# Side-chain changes in a minibinder against a peptidase A2 domain

The target is a peptidase A2 domain-containing protein from Alicyclobacillaceae.

Target sequence: MRIEYSNGLLLASLTITYRGQSKIIDRMAIDTGAAHTIIVSDAVDDIGIAFKIGDPINRSFGVGGTDYAFEKTVDSLKFGEFQMTSKQLDFGQIDWDINGLIGLDILIPGRFLIDLDTMDITNKID

Starting binder sequence: RRVEEVVVWAQREDGVFKVQAVAQYDDNPEQGEQLALFELPGDLNAEELVARASARVKELVPDVDFNVTYPRIRKNGRPVLRINFIPTPESLQ

Predicted complex (target, then binder):
């Protein structure tokens, strides 16, 4: 999968499905320093993902510092050829012009290789 | 364990404010602990909401003094107010 290098960030797209509605979220920053993936809530408001009183609240850590996030479980996500079902994700705000962080909770299980010479991210296949 | 912040979320629904208070503690920095869920009158303004939230936080965490802020809404149309209660410097020893 192609990576865009923009303003010091490695950008890619993530697809999520929530209650039967799918969306491709562009401008997700690949962040090996983030333990958990976070999505900017404004980027997914149109498929019905919104904060509701009583949602679990987590603190997110990564590019752009820390902030509070609400947690939802999505039906599935797809990053490149890697798919997960019933995935807990964090949703919140990020001050930078990106739609979220792709963290180790996707990068490690997906066995991704980041090639900064070719600007590609691929799954390791054995 | 030591409280690092209390955050109160208020959302108008069905003519009332639904309110959630969540604490962050030093021993579990990534996961908030819900302290309370409650309702407030739906006709309160922002200052009145902050006053009511402050009184409730004082009941829930009585041994800590807080500085109170509420951040600017980043995007129009969000029905949620976030109120941050940050321990005073004396409380962070």

All structures and outcomes here are computed predictions, not experimental measurements.

## 1. Gln20 to Asn

Gln20, on the binder's second strand, lies against target Ile53 and Gly54 and hydrogen-bonds to the backbone of Gly54 and Asp55. Changing Gln20 to Asn is predicted to impair binding relative to the starting design, which remains the current lead. The variant cannot be placed reliably on the target. Asparagine keeps the amide but is a methylene shorter, so it may fall short of that backbone.

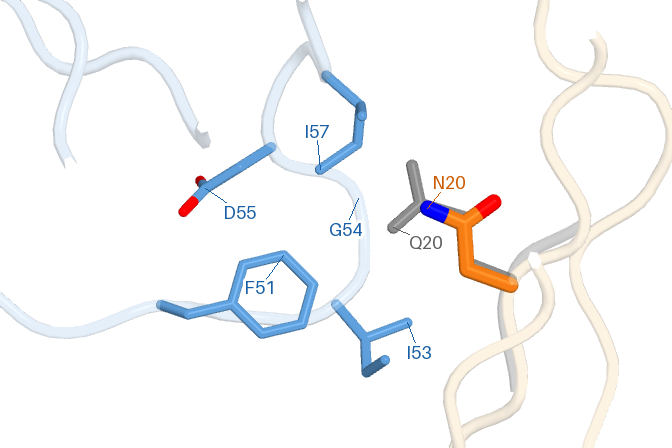
Gln20 to Asn, overlaid on the earlier pose near target Ile53, Gly54 and Asp55, with the old side chain gray, the new one orange and target residues blue. Dashes in these pictures mark polar contacts in a single prediction; the description keeps to bonds found in a majority of the models.

## 2. Lys18 to Glu

Lys18, on the same strand, also rests against target Ile53. With Lys18 to Glu, predicted binding weakens. No dependable pose emerges, so it is unclear whether the shorter hydrocarbon stem or the reversed charge matters more.

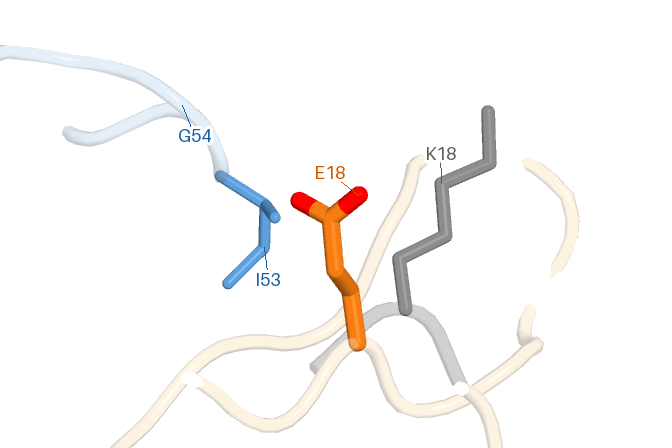
Lys18 to Glu, overlaid on the earlier pose near target Ile53 and Gly54.

## 3. Lys75 to Asn

The binder's fifth strand takes the change Lys75 to Asn, where the lysine only grazes target Asp42. The prediction is no net effect on binding, and the change is not kept. Asn75 contacts target Phe51 and hydrogen-bonds to its backbone, while binder Glu4 loses its salt bridge to target Arg59. Gain and loss may cancel.

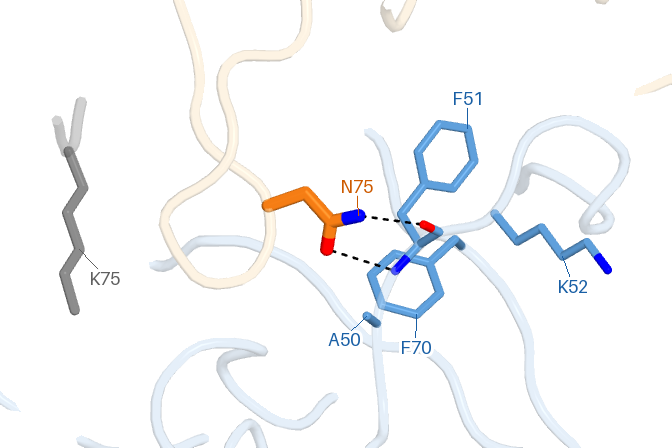
Lys75 to Asn near target Ala50, Phe51 and Lys52, with the old binder overlaid on the new pose.

## 4. Gln20 to Phe

This change puts an aromatic ring in place of the amide that bonds to target Gly54 and Asp55. Carrying Gln20 to Phe, the binder is predicted to bind worse than the current lead. Its placement is uncertain, but a phenyl ring cannot replace those hydrogen bonds and may be too bulky.

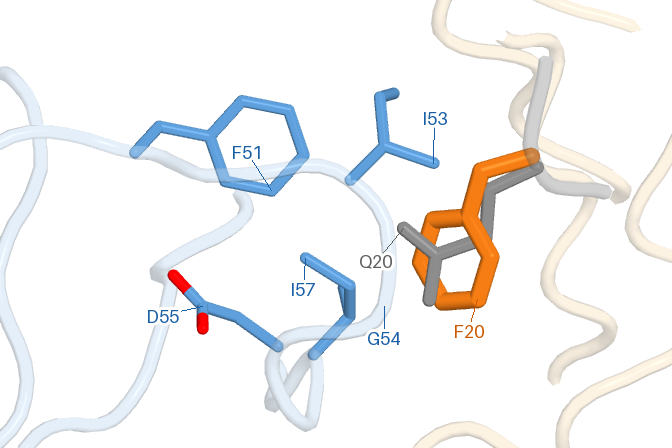
Gln20 to Phe, overlaid on the earlier pose near target Ile53, Gly54 and Asp55.

## 5. Gln20 to His and Leu37 to Asn

Leu37, on the binder's third strand, brushes target Ile53 and Gly54, in the loop that binder Gln20 holds. If Gln20 to His and Leu37 to Asn go ahead, the current lead is expected to remain the better binder. The pair yields no trustworthy pose. Histidine may miss glutamine's hydrogen-bond geometry, but the two changes cannot be judged separately.

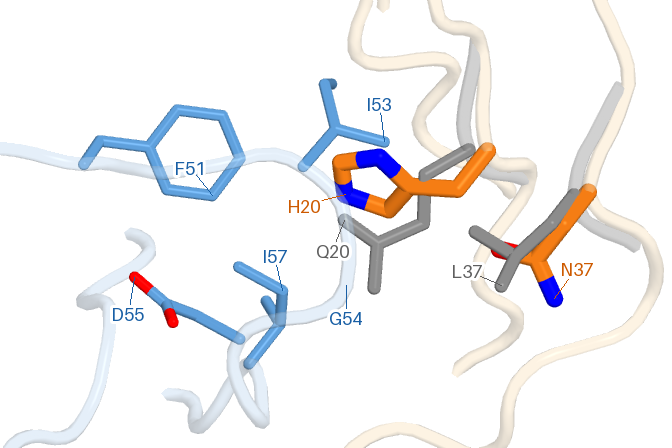
Gln20 to His and Leu37 to Asn, overlaid on the earlier pose near target Ile53, Gly54 and Asp55.

## 6. Gln11 to Phe and Val80 to Met

Gln11, on the binder's first strand, touches target Ile53 and hydrogen-bonds to the backbone of Phe51, a residue that binder Val80 contacts from the sixth strand. The binder with Gln11 to Phe and Val80 to Met underperforms the current lead in predicted binding. The complex is poorly defined. Two larger side chains might crowd this loop, though either alone could be responsible.

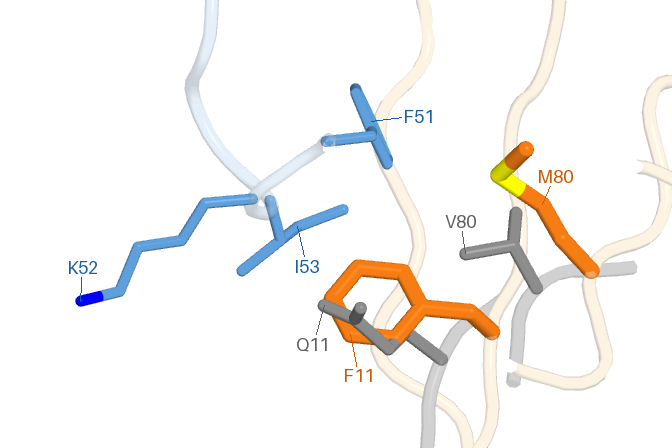
Gln11 to Phe and Val80 to Met beside target Phe51, Lys52 and Ile53.

## 7. Val80 to Tyr

Here only the binder valine against target Phe51 is replaced. Val80 to Tyr is predicted to improve binding, and this variant becomes the current lead. Tyr80 keeps the Phe51 contact and binder Asn76 now meets target Ala50, although binder Glu4 loses its salt bridge to target Arg59. The broader ring plausibly covers Phe51 better.

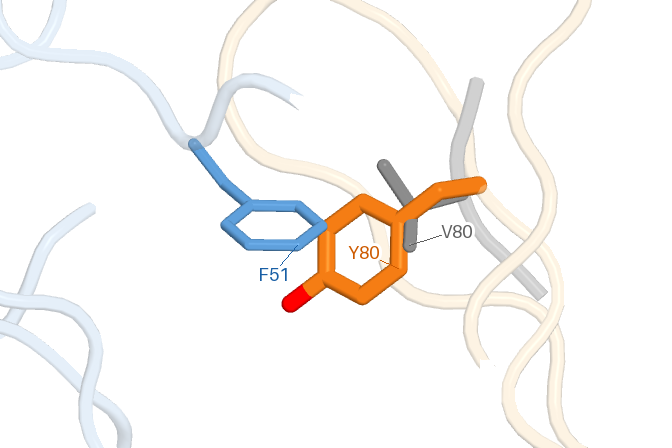
Val80 to Tyr beside target Phe51.

## 8. Gln20 to Leu

Binder Gln20 still bonds to the backbone of target Gly54 and Asp55. With Gln20 to Leu, computed binding weakens sharply. No reliable arrangement is found. Leucine has similar bulk but no polar tip, which suggests that filling the space cannot substitute for hydrogen bonding.

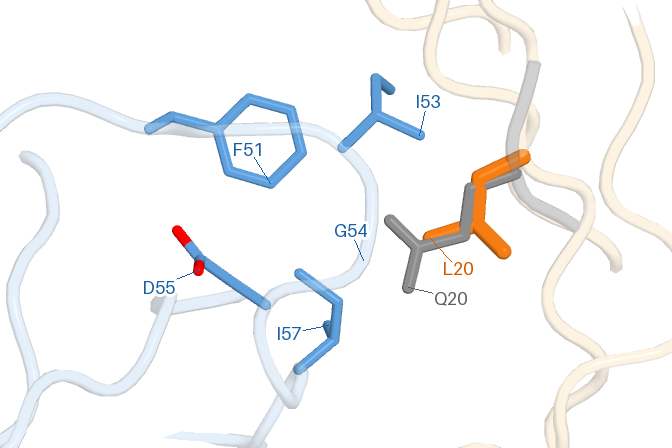
Gln20 to Leu beside target Ile53, Gly54 and Asp55.

## 9. Gln20 to Glu

The binder is changed by Gln20 to Glu, turning the same backbone-binding amide into a carboxylate. What follows is a large predicted impairment of binding, with no clear pose. Glutamate has nearly the same shape, but it cannot donate a hydrogen bond and would bring negative charge near target Asp55. Either could explain the loss.

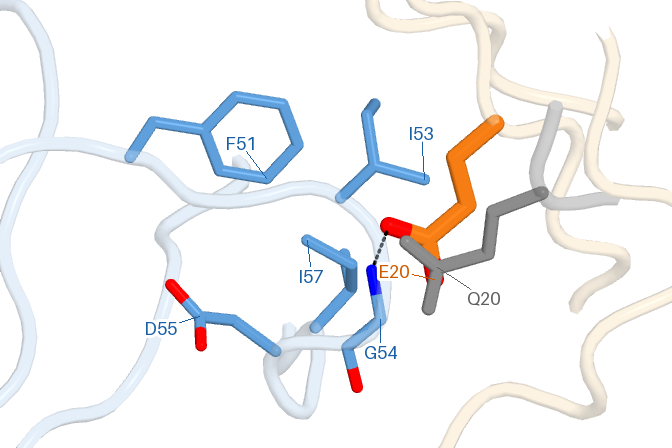
Gln20 to Glu beside target Ile53, Gly54 and Asp55.

## 10. Gln11 to Ile and Gln31 to Glu

In the current lead, Gln11 leans on target Ile53, while Gln31, in a binder loop, skims target Ile57 and Asn58. Carrying Gln11 to Ile and Gln31 to Glu, the binder is expected to bind like the current lead, so neither is kept.

Ile11 preserves the Ile53 contact, and Glu31 just reaches Asn58. Binder Glu4 regains its salt bridge and binder Trp9 picks up target Ala69 and Phe70, but the backbone hydrogen bond between binder Gly32 and target Ile57 disappears. These shifts may offset one another.

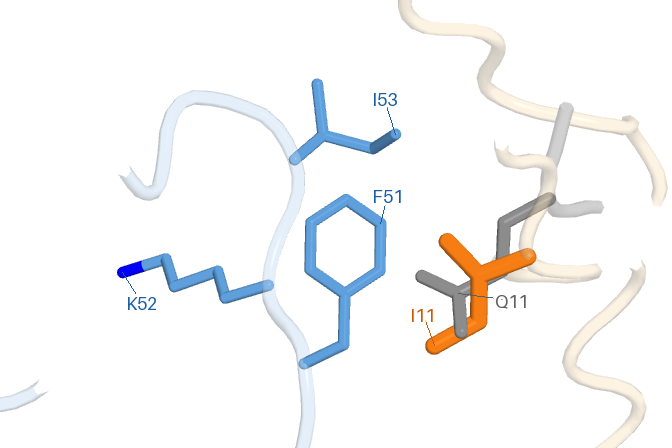
Gln11 to Ile beside target Phe51, Lys52 and Ile53.

## 11. Ala10 to Trp

Ala10, on the binder's first strand, makes only glancing contact with target Ile53. If Ala10 to Trp goes ahead, the current lead is predicted to be by far the better binder. The variant has no well-defined pose. Since strand side chains alternate, position 10 likely faces away from its interface neighbours, where an indole could disrupt the binder's own fold.

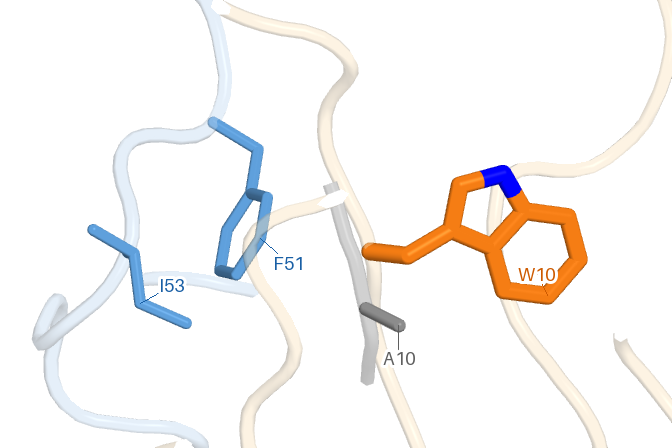
Ala10 to Trp near target Phe51 and Ile53.

## 12. Gln24 to Phe

Gln24, on the binder's second strand, sits against target Tyr68. The binder with Gln24 to Phe is predicted to outbind the current lead by a wide margin, and replaces it.

Phe24 contacts target Asn58 and Arg59 as well as Tyr68. Its flat face probably suits a surface formed by a tyrosine ring and an arginine side chain. Binder Glu4 recovers its salt bridge to Arg59, the backbone of binder Pro29 hydrogen-bonds to that arginine, and binder Leu37 settles against target Gly54. These gains apparently outweigh the binder's losses: Glu30's hydrogen bond to target His36, Asn76's contact with target Ala50 and Arg82's salt bridge to target Asp67.

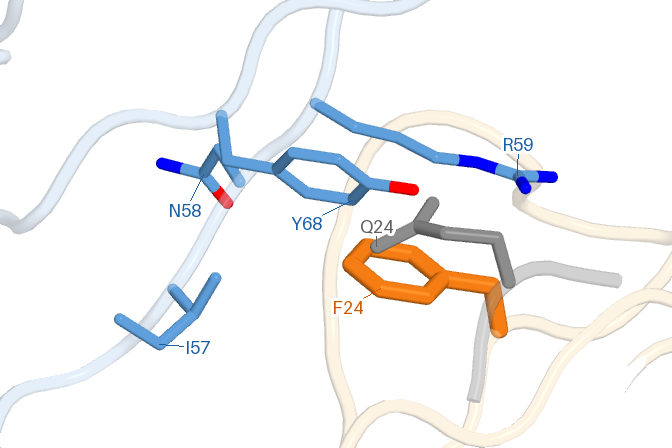
Gln24 to Phe beside target Asn58, Arg59 and Tyr68.

## 13. Lys75 to Ile and Asn76 to Gln

Binder Lys75 now lightly touches target Ser41 and Gln93, and Asn76, in the adjoining binder loop, grazes target Asp42. Together, Lys75 to Ile and Asn76 to Gln are expected to improve binding, and both enter the current lead.

Ile75 rests on target Phe51. Gln76 hydrogen-bonds to the backbone of target Ser41, Ile49 and Phe51, and fits against Ser41, Ala50 and Phe70. Binder Tyr80 adds a hydrogen bond to the Phe51 backbone and contact with target Ile53, while binder Asn84 loses a hydrogen bond to target Tyr68. Nonpolar cover and a longer-reaching amide could both contribute, but neither is tested alone.

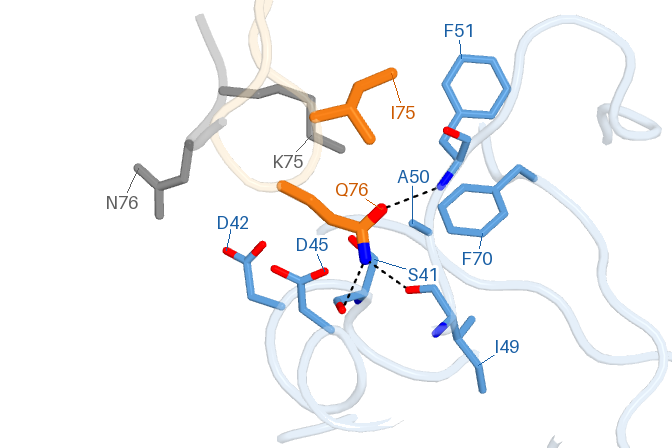
Lys75 to Ile and Asn76 to Gln near target Ser41, Ile49, Phe51 and Phe70, with the old binder overlaid on the new pose.

## 14. Trp9 to Phe

Trp9, on the binder's first strand, spans target Phe51, Ile57 and Tyr68. With Trp9 to Phe, modelled binding holds steady, and tryptophan stays. Phe9 reaches the same residues, and binder Asn84 regains its hydrogen bond to Tyr68. The smaller ring seems sufficient for this hydrophobic patch.

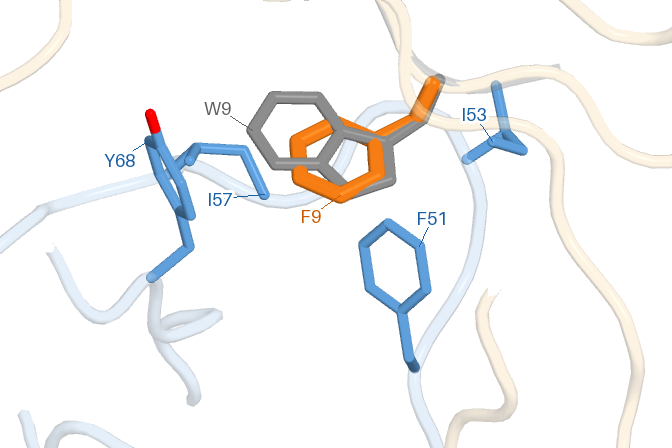
Trp9 to Phe beside target Phe51, Ile57 and Tyr68.

## 15. Tyr80 to Val

The change Tyr80 to Val removes the binder side chain that touches target Phe51 and Ile53 and bonds to the Phe51 backbone. No net effect on binding is predicted, and tyrosine stays.

Val80 retains only the nonpolar contact with Phe51. Binder Gln76 loses touch with target Phe70, while binder Asn84 again bonds to target Tyr68. Tyrosine's advantage in trial 7 thus appears to depend on context, perhaps because Ile75 and Gln76 now hold the same loop.

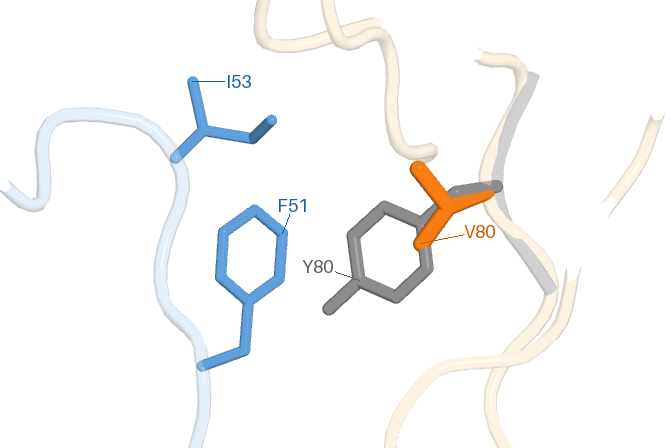
Tyr80 to Val beside target Phe51 and Ile53.

## 16. Asp14 to Gly

Asp14 lies in a binder loop with no persistent target contact. Carrying Asp14 to Gly, the binder is predicted to bind like the current lead, which is retained. Gly14 also stays clear of the target, a likely reason for the tolerance. Binder Tyr80 loses its hydrogen bond to target Phe51, which the local contacts do not explain.

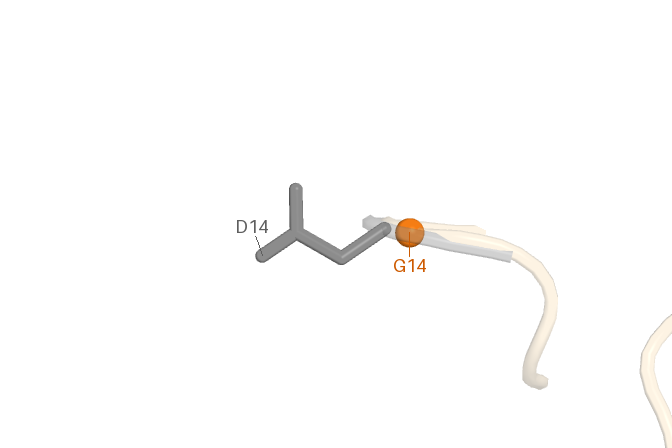
Asp14 to Gly, with no target residue near enough to draw.

## 17. Leu37 to Tyr and Gln76 to Asp

Binder Leu37 lies against target Ile53 and Gly54, and binder Gln76 bonds to the backbone of target Ser41, Ile49 and Phe51. If Leu37 to Tyr and Gln76 to Asp go ahead, the current lead is expected to remain the better binder.

Tyr37 keeps leucine's contacts. Asp76 hydrogen-bonds only to Ser41 and puts its negative charge near target Asp42. That makes position 76 the likelier cause, although the paired changes leave this unproven.

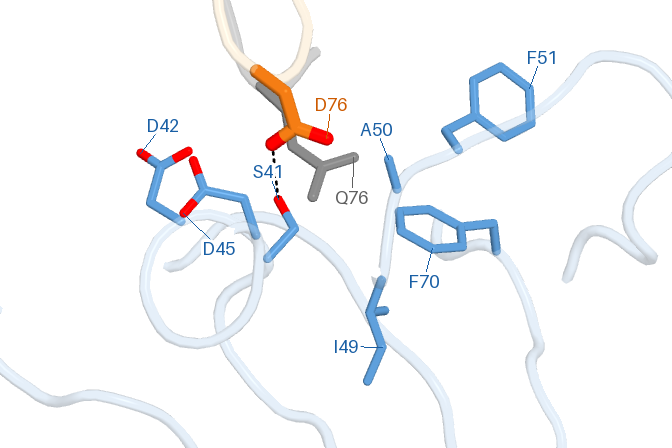
Gln76 to Asp beside target Ser41, Asp42, Ile49 and Phe51.

## The final design

The best design is that of trial 13, which differs from the start by Gln24 to Phe, Lys75 to Ile, Asn76 to Gln and Val80 to Tyr. It is predicted to bind far better than the starting binder, with a confidently modelled interface.

Final binder sequence: RRVEEVVVWAQREDGVFKVQAVAFYDDNPEQGEQLALFELPGDLNAEELVARASARVKELVPDVDFNVTYPRIRIQGRPYLRINFIPTPESLQ

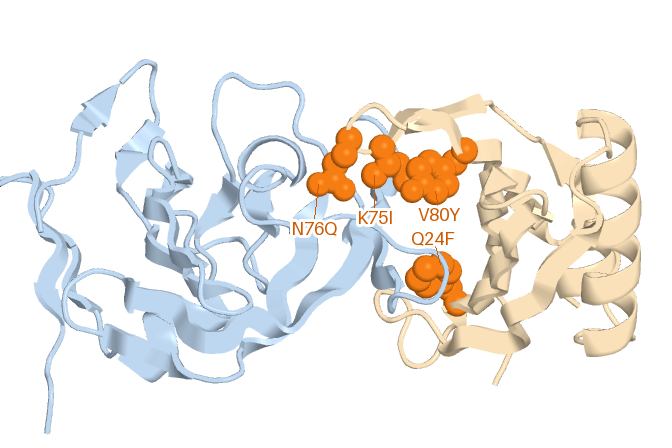
The whole final complex, with the target pale blue, the binder pale orange and side chains that differ from the start as orange spheres.

## What this target wants from a binder

On the target's strands, the predictions favor aromatic and aliphatic cover. Binder Phe24, against target Asn58, Arg59 and Tyr68, gives the largest predicted gain. Either tryptophan or phenylalanine serves at binder position 9, alongside Val7 and Val22. Binder Glu4 and Glu5 pair with target Arg59, while binder Glu30 and Gly32 make backbone hydrogen bonds to target Arg59 and Ile57.

Along the target loop from Ile49 to Asp55, they favor amides long enough to reach the backbone, surrounded by nonpolar contact. Glutamine is preferred to every replacement tried at binder position 20, and Gln76 is favored in combination with Ile75. With that pair present, position 80 accepts tyrosine or valine.

The predictions argue against shortening, charging or removing the amide of binder Gln20, and against glutamate at position 18 or tryptophan at position 10. Less certainly, because the evidence comes from paired changes, they discourage aspartate at position 76 near target Asp42, and phenylalanine at position 11 combined with methionine at position 80.